The target was a response regulator receiver domain-containing protein from Algoriphagus: MLSTPIHRILLLDDDRIQKILTEKRLLKINSGIEFVYFDLPSKALDYLKTEQVDVLLVDLNLPEMSGWEFVDEVEKVSSKSKVILQSGSVEKEELHRANSDVRISDIFEKPLSESDLRSILGL

The starting binder was an antibody Fv, numbered here sequentially along each chain: VH: EVQLVQSGAEVKKPGSSVKVSCKASGYTFGYRPIHWVRQAPGQGLEWIGEIIPAFAEVKYNQKFKDRATLTVDKSTSTAYMELSSLRSEDTAVYYCARQDGVNDRSPLGVWGQGTLVTVSS VL: DIQMTQSPSSVSASVGDRVTITCKASQSISNYLAWYQQKPGKSPKLLIYKVGNRYSGVPSRFSDSGSGTDFTLTISSLQPEDFATYFCQQTYSSPLTFGGGTKVEIK

A model of the two together, with the target as the first chain:
């Protein structure tokens, strides 16, 4: 997993501004990254039924379900993706929940810096 | 490049304290724990504890709980390990290491260069 | 606390040899084990974690296996740069504990 090159990243965030910033910064770091974006969890889940991504970057606050509920749903489709959470504010309780959940690789506070995105890419 | 750079070697007398620094660079110093591990000469590795910089939240190996203090200075991206009431058996190389992710069962992916602490009368 | 017992304590081998190191946990740790390489005067380097997950930049000649209590690190064809001491570590629960190490030496 960690030794595998990252080619495809899926962002699930209903904030269009965050999508634009994240995509721009990712492509500046590596223009070969395939950036996949959804603003609805249900559409992201449909995509994941037939497609593989290396990284799932999931906002905790989403329409339809929480980011936590989305991670539960992703597990049902047997994704092997690295799951990374993001939030406008990372509270201590959210961090503790991520600490104890083996499915969660990392957590970041929005907006994600270039340094954060390099970490996500394993750089 | 992610790096952890530790303070230099120290020579201490029994009963004194030592404070080792670990300056992090190349990533956001925040939610990934910084661990402290020591290695006595010719011996294995011993976990001292960890700290989550964002909240200064600590866990200690019970063996060190009464003598070790882990702190951070977020403004300088620096972690500190202080060990008090030093004894000769505390002579060791002390390492800081960054956890490879936020999950409690993640490995230690990035290590500092180590700090030799020698305790002798 | 979970005790980690490594064997052998040392092994003499030649370039090209297959080397096997074992690590035993005093209770089940599922697959939450990490392997580190350490050369004299240097800090440990992560090789493999969570059984089967090779860290970035680690050559494919390093592999591991096991679950529960019994684990094995294998170097399929020993290279000159592989002469070092190897440690296992359980990542299952605090306190984190390490094996005693296995020194791989030139025969």
């Amino acid at each position: 997993m960690l030794s595998t090159p990252i080619h495809r990243i899926l962002l699930l965030d209903d904030d269009r501004i965050q999508k634009i910033l994240t995509e721009k910064r990712l492509l500046k770091i590596n223009s070969g990254i395939e950036f996949v974006y959804f603003d609805l969890p249900s559409k992201a889940l449909d995509y994941l039924k037939t497609e593989q991504v290396d990284v799932l970057l999931v906002d905790l606050n989403l329409p339809e379900m929480s980011g936590w509920e989305f991670v539960d749903e992703v597990e049902k489709v047997s994704s092997k993706s690295k799951v990374i959470l993001q939030s406008g504010s990372v509270e201590k309780e959210e961090l503790h929940r991520a600490n104890s959940d083996v499915r969660i690789s990392d957590i970041f506070e929005k907006p994600l810096s270039e340094s954060d995105l390099r970490s996500i890419l394993g750089l | 490049e992610v790096q952890l750079v530790q303070s230099g070697a120290e020579v201490k007398k029994p009963g004194s304290s030592v404070k080792v620094s670990c300056k992090a660079s190349g990533y956001t110093f925040g939610y990934r724990p910084i661990h402290w591990v020591r290695q006595a000469p010719g011996q294995g590795l011993e976990w001292i504890g960890e700290i989550i910089p964002a909240f200064a939240e600590v866990k200690y190996n019970q063996k060190f709980k009464d003598r070790a203090t882990l702190t951070v200075d977020k403004s300088t991206s620096t972690a500190y390990m202080e060990l008090s009431s030093l004894r000769s058996e505390d002579t060791a190389v002390y390492y800081c290491a960054r956890q490879d992710g936020v999950n409690d069962r993640s490995p230690l992916g990035v290590w500092g260069q180590g700090t030799l602490v020698t305790v002798s009368s | 606390d979970i005790q980690m017992t490594q064997s052998p304590s040392s092994v003499s081998a030649s370039v090209g040899d297959r080397v096997t190191i074992t690590c035993k946990a005093s209770q089940s740790i599922s697959n939450y084990l990490a392997w580190y390489q350490q050369k004299p005067g240097k800090s440990p380097k992560l090789l493999i974690y969570k059984v089967g997950n090779r860290y970035s930049g680690v050559p494919s000649r390093f592999s591991d296996s096991g679950s529960g209590t019994d684990f094995t690190l294998t170097i399929s064809s020993l290279q000159p740069e592989d002469f070092a001491t190897y440690f296992c570590q359980q990542t299952y629960s605090s306190p984190l504990t390490f094996g005693g190490g296995t020194k791989v030496e030139i025969k």

The site combined a helix carrying target Lys92, Leu95, His96 and Asn99, a loop around target Val102, and a strand from target Asp106 to Glu109. All structures here were computed, and every judgment of binding was inferred from them without any measurement.

Heavy Tyr31 of CDR-H1 and heavy Ile52 and Phe55 of CDR-H2 gathered around target Leu95. In CDR-H3, heavy Val102 lay against both helix and strand, while heavy Asn103 and Asp104 hydrogen-bonded to the target backbone. Heavy Arg32 formed a salt bridge with target Asp106, and heavy Thr28 and Glu57 hydrogen-bonded to target Asp116 and His96, respectively. Light Tyr32 rested on target Val102. Each variant was made from, and compared with, the best design so far, called the parent.

Predicted binding by the heavy N103D variant trailed that of the parent by a wide margin. Heavy Asn103 had rested on target Val102 and hydrogen-bonded to the backbone of target Asn99 and Asp101. With aspartate, the antibody could not be placed reliably. An asparagine amide can donate hydrogen bonds to backbone carbonyls and a carboxylate cannot, so the mutation probably left a negative charge where a donor was needed.

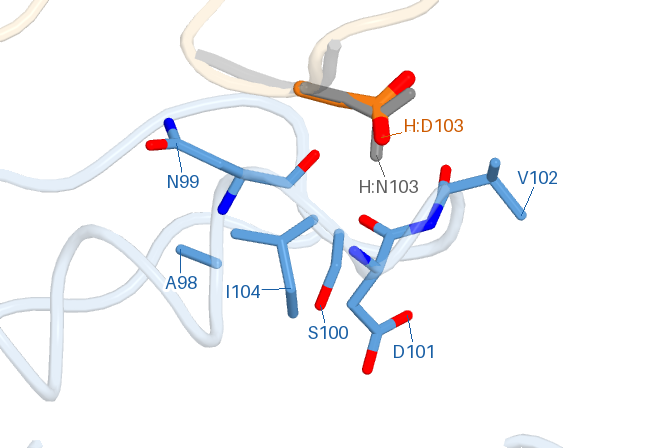
Heavy N103D is shown near target Asn99, Asp101 and Val102, with the old side chain gray, the new one orange and target residues blue. The close-ups each come from a single predicted structure, whose polar contacts are dashed; some don't hold up in repeat predictions, and the text doesn't count them.

Grafting heavy Y31F and light Y55T onto the parent improved its modelled grip on the target. Heavy Phe31 kept the tyrosine's contacts with target Val90, Leu95 and Ile107 and added target Glu109. A ring without a hydroxyl may have suited this mostly hydrophobic patch better. Light position 55 made no lasting contact with either side chain, though this variant alone could not separate the mutations. Both were carried forward.

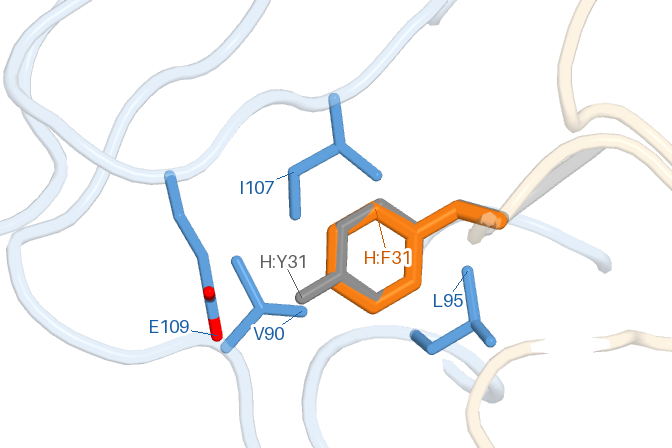
Heavy Y31F is shown with target Val90, Leu95, Ile107 and Glu109.

For heavy Y27G with light Y32R and G52E, the computed call was worse. Heavy Tyr27 had only grazed target Ser115 and Ser119, and glycine grazed just the former. Light Arg32 still lay against target Val102, light Glu52 gained a main-chain hydrogen bond with target Met1, and heavy Arg32 gained a hydrogen bond to target Ser119. These contacts did not explain the decline, although removing a large aromatic residue might have unsettled CDR-H1.

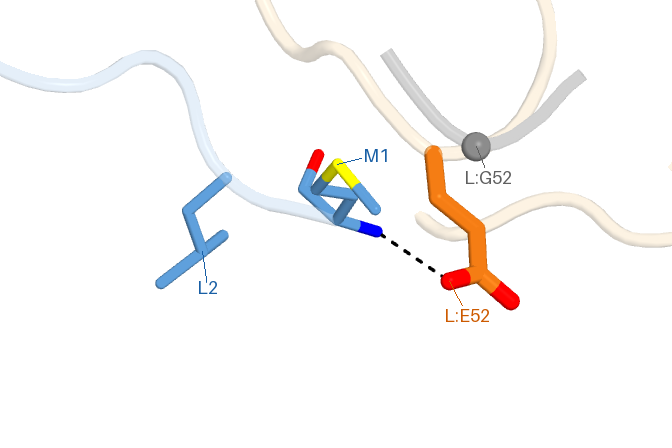
Light G52E is shown beside target Met1 and Leu2.

Given heavy F31M, I52L and G101Y, binding was expected to be greatly diminished. Heavy Met31 and Leu52 kept their predecessors' partners, and heavy Tyr101 pressed on target Ser105, which glycine had hardly reached. Heavy Val102 lost target Leu95, heavy Asn103 shifted its hydrogen bonding to the backbone of target Ile104, and heavy Glu57 gained a salt bridge with target Lys92. The bulky tyrosine may have distorted CDR-H3, or methionine may have fitted less well than a ring, but neither effect was isolated.

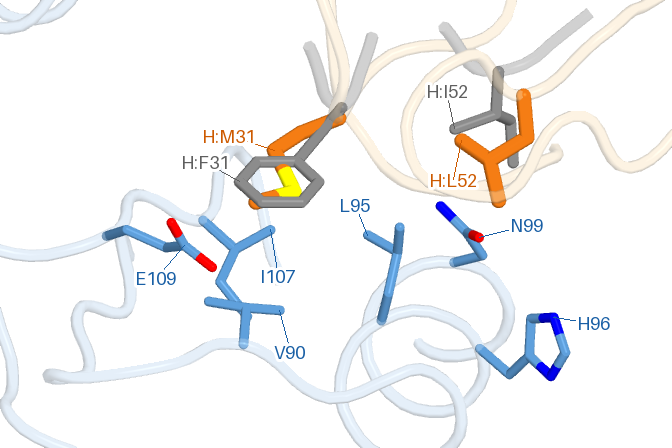
Heavy F31M and I52L are shown with target Val90, Leu95, His96 and Ile107.

Once heavy F55R and V102D and light R54Y were introduced, the antibody became a much weaker predicted binder, with no dependable placement. In the parent, heavy Phe55 had covered target Glu91, Lys92 and Leu95, heavy Val102 had met target Leu95, Asp106 and Ile107, and light Arg54 had touched target Leu2. Turning hydrophobic contact residues into charged ones was the likely cost, and the new aspartate may also have been repelled by target Asp106.

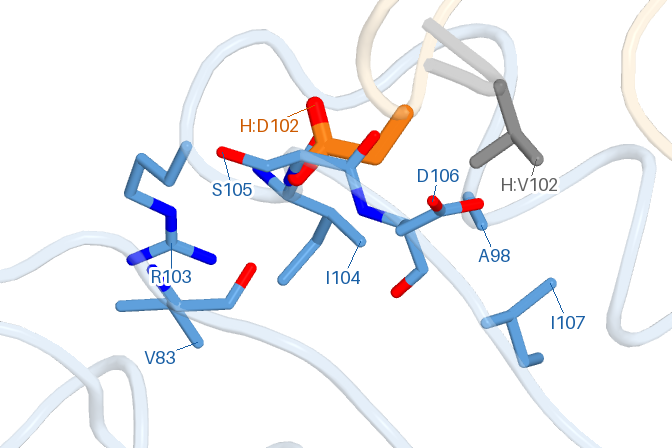
Heavy V102D, laid onto the parent's pose, is shown among target Ala98, Ile104, Asp106 and Ile107.

Heavy D104K improved predicted affinity for the target. Lysine kept the main-chain hydrogen bond with target Asn99 but no longer packed against that residue. Nearby, heavy Val102 gained target Ala98, heavy Arg105 reached target Val102, and heavy Asn103 moved its hydrogen bonding from the backbone of target Asn99 and Asp101 to that of Ile104. The loop apparently settled differently, and exchanging an acid for a base may have suited a surface bearing target Asp101 and Asp106. This variant became the parent.

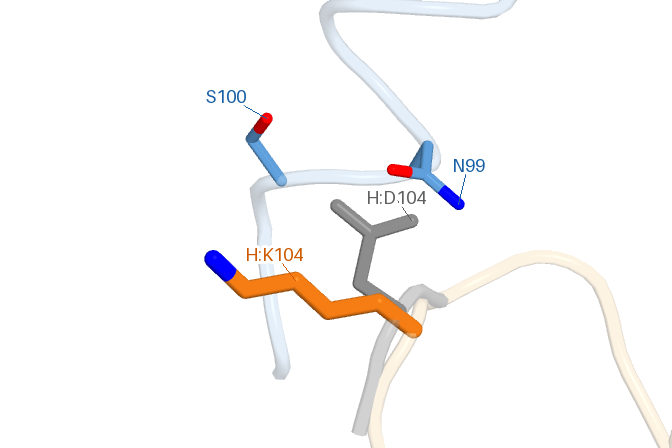
Heavy D104K is shown next to target Asn99 and Ser100.

Computed binding by the heavy G30K variant resembled that of the parent. Glycine had made no stable contact, whereas lysine formed a salt bridge with target Glu109. Heavy Glu57 also paired with target Lys92, while light Tyr32 lost target Val102. Surface salt bridges often barely repay the cost of taking charges out of water, which may have applied here. The mutation was not kept.

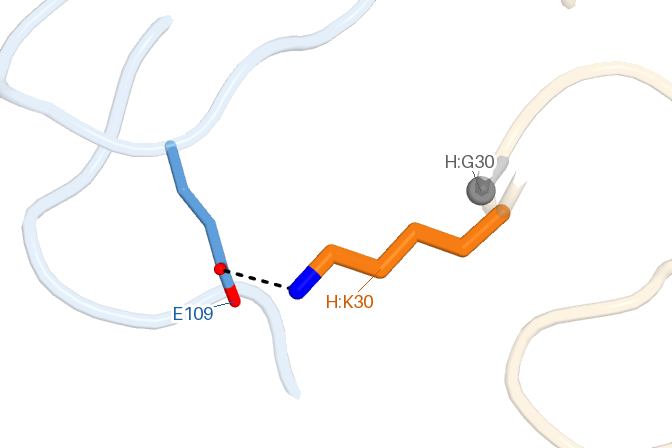
Heavy G30K is shown with target Glu109.

Adding heavy G30K and light T55Y together to the parent left its predicted grip about the same. The salt bridges to target Glu109 and Lys92 appeared again, and the restored light Tyr55 found no consistent partner. Light position 55 therefore seemed to matter little, which pointed to heavy Y31F as the likelier source of the earlier gain. The parent was retained.

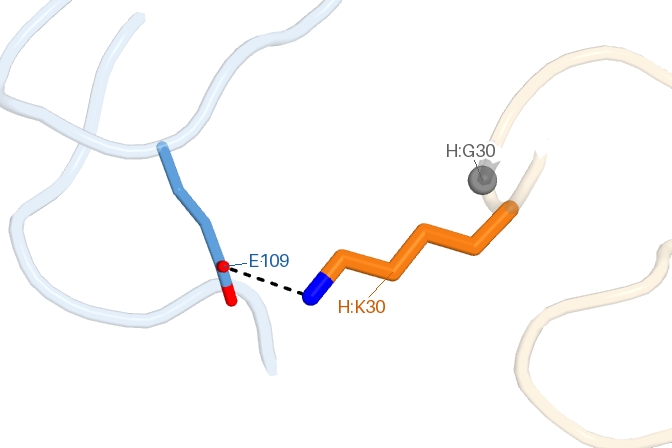
Heavy G30K is drawn in this variant beside target Glu109.

For heavy V102H and N103H with light R54L, the prediction was far worse, and no trustworthy complex emerged. Heavy Val102 had fitted against target Ala98, Asp106 and Ile107, and heavy Asn103 had bonded to the backbone of target Ile104, whereas light Arg54 had only brushed target Leu2. Adjacent imidazole rings were plausibly too bulky where CDR-H3 approached the target backbone so closely.

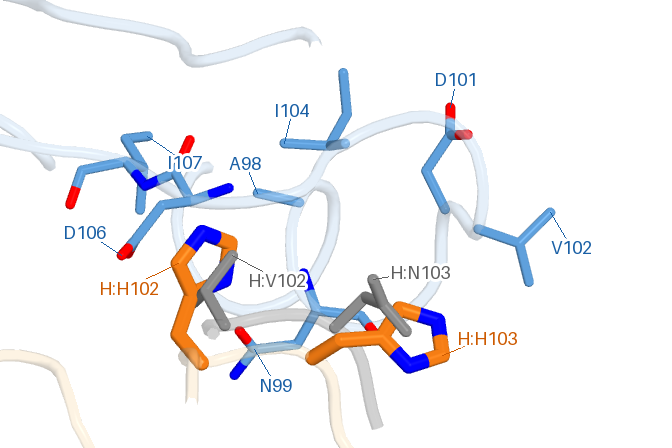
Heavy V102H and N103H are shown with target Ala98, Val102, Ile104 and Asp106.

Given heavy D100E, the expected binding was essentially unaltered. The longer glutamate reached target Met1, where aspartate had lacked a regular partner, and heavy Asn103 gained a hydrogen bond to the backbone of target Val102. However, heavy Arg105 and light Tyr32 both lost their packing on that valine. Gains and losses may have cancelled, and the parent stayed.

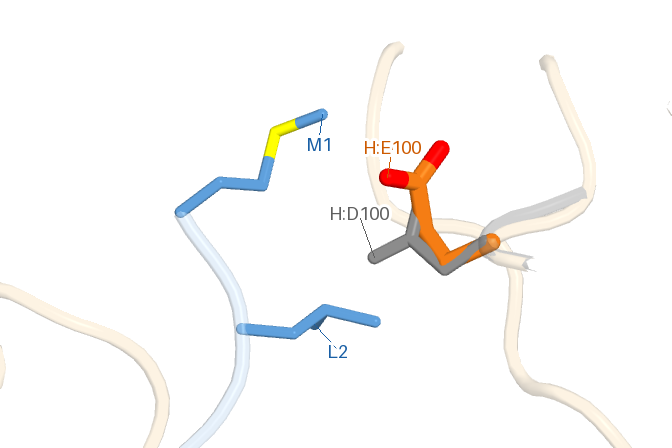
Heavy D100E is shown near target Met1 and Leu2.

Once heavy G30K, R32L and D100E were combined, the antibody became a tighter predicted binder. Heavy Lys30 paired with target Glu109, heavy Leu32 only skimmed target Asp106 in place of arginine's salt bridge, and heavy Glu100 held no steady contact. Heavy Val102 gained target Ile104, while heavy Ile52 lost target Leu95. Heavy Glu57 moved its packing from target His96 to Lys92, forming a salt bridge there.

Since the other mutations had each been neutral alone, heavy R32L was a plausible contributor, perhaps by letting CDR-H3 seat more closely. It was never tried alone, however, so the credit belonged to the combination. All three mutations passed into the new parent.

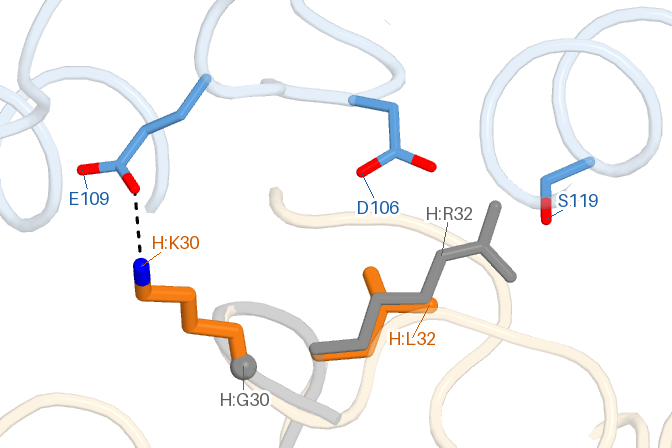
Heavy R32L and G30K are shown with target Asp106, Glu109 and Ser119.

Heavy Y27F, F31N and K104E together sharply weakened modelled affinity. Heavy Asn31 still touched target Leu95 and Ile107 and hydrogen-bonded to the latter's backbone, but lost target Val90 and Glu109. Heavy Phe27 remained marginal, heavy Glu104 kept the main-chain bond with target Asn99, and heavy Glu57 lost target Lys92. Poorer coverage of the hydrophobic patch and the return of an acid at heavy position 104 could both have contributed.

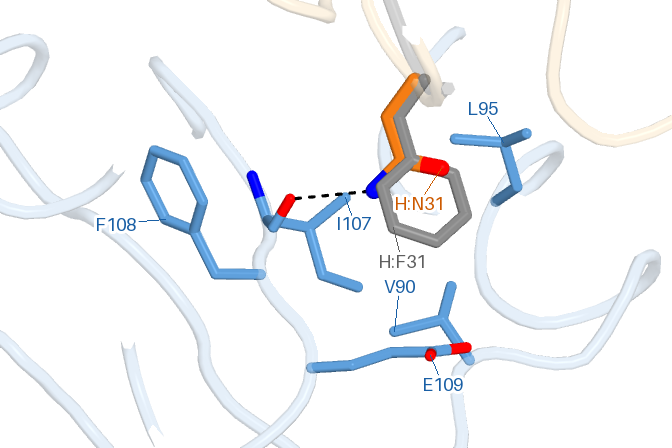
Heavy F31N is shown against target Val90, Leu95, Ile107 and Glu109.

Predicted binding by the variant with heavy F31Y and V102E and light Y32F fell far behind that of the parent, and its position on the target was uncertain. Tyrosine at heavy position 31 had been compatible with the starting complex, and light Y32F removed only a hydroxyl from a ring lying on target Val102. Suspicion thus fell mainly on heavy V102E, which put a carboxylate where valine had nestled among target Ala98, Ile104, Asp106 and Ile107.

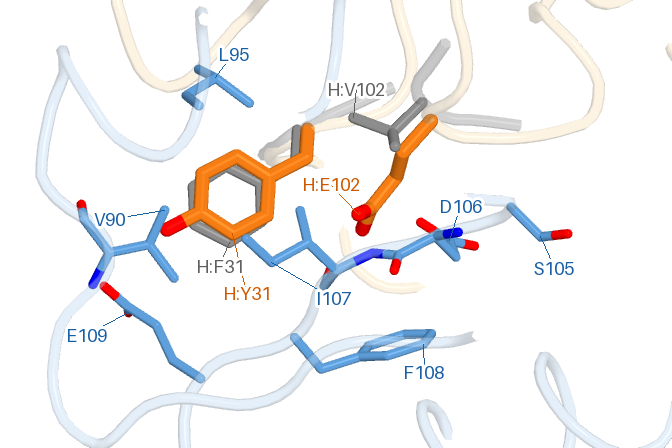
Heavy V102E and F31Y, laid onto the parent's pose, are shown with target Val90, Leu95, Asp106 and Ile107.

Grafting heavy K104P onto the parent greatly loosened its computed grip. Proline packed against target Asn99 and Ser100, but the main-chain hydrogen bond to target Asn99, which aspartate, lysine and glutamate had all made, was gone. Heavy Asn103 switched its backbone partner from target Ile104 to Val102, and light Tyr32 lost that valine. Further away, heavy Ile52 regained target Leu95 and heavy Glu57 stopped packing on target Lys92. Proline lacks an amide hydrogen and restricts the backbone, either of which could have accounted for the decline.

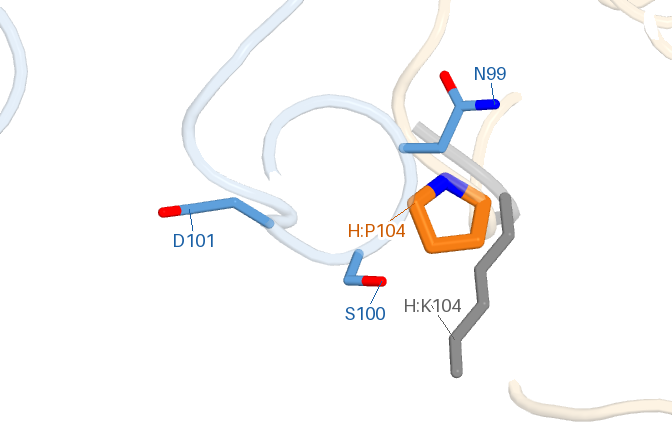
Heavy K104P is shown beside target Asn99, Ser100 and Asp101.

For heavy F55N, G101L and N103I, the computed call was far worse, with no reliable bound arrangement. The mutations removed the ring that had covered target Glu91, Lys92 and Leu95, added bulk beside target Ser105, and removed the amide that had bonded to the backbone of target Ile104. Any of these could have been responsible.

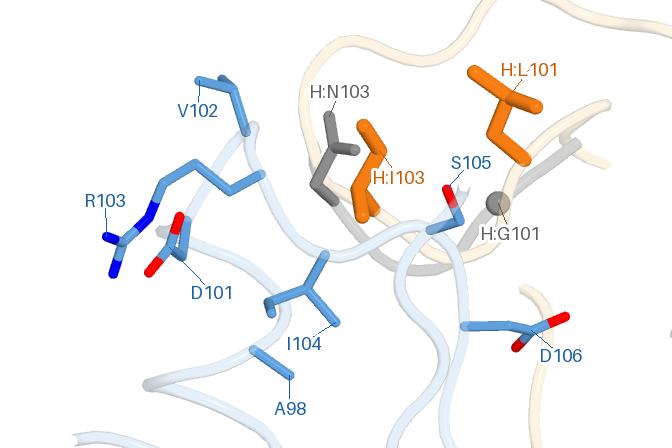
Heavy N103I and G101L, laid onto the parent's pose, are shown with target Val102, Ile104, Ser105 and Asp106.

The best design overall carried heavy G30K, Y31F, R32L, D100E and D104K with light Y55T. It had a confidently modelled interface and was predicted to bind far better than the starting antibody. Its sequence was: VH: EVQLVQSGAEVKKPGSSVKVSCKASGYTFKFLPIHWVRQAPGQGLEWIGEIIPAFAEVKYNQKFKDRATLTVDKSTSTAYMELSSLRSEDTAVYYCARQEGVNKRSPLGVWGQGTLVTVSS VL: DIQMTQSPSSVSASVGDRVTITCKASQSISNYLAWYQQKPGKSPKLLIYKVGNRTSGVPSRFSDSGSGTDFTLTISSLQPEDFATYFCQQTYSSPLTFGGGTKVEIK

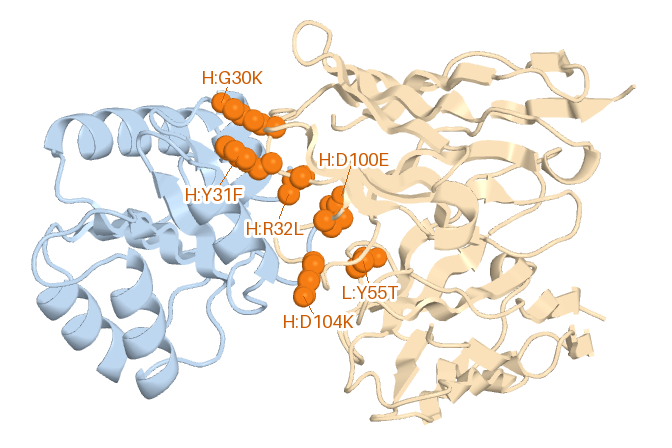
The whole final complex is shown with the target pale blue, the binder pale orange and side chains that differ from the start as orange spheres.

Against this target, the predictions favored phenylalanine at heavy position 31, over target Val90, Leu95 and Ile107, and a retained aromatic ring at heavy position 55, against target Glu91, Lys92 and Leu95. In CDR-H3 they favored a small heavy Gly101, a compact hydrophobic heavy Val102 between helix and strand, and a hydrogen-bond donor in heavy Asn103. At heavy position 104 they preferred lysine to aspartate, with a backbone free to bond to target Asn99. Single mutations supported the preferences at heavy positions 103 and 104, while the others were inferred from combinations. Around this core, salt bridges from heavy Lys30 to target Glu109 and from heavy Glu57 to target Lys92 were accommodated but brought no clear gain alone, and the one to target Asp106 was dispensable.

The predictions disfavored aspartate at heavy position 103 and proline at 104. With less certainty, they also disfavored acidic or bulky residues at heavy position 102, large ones at 101, and polar replacements for the rings at 31 and 55.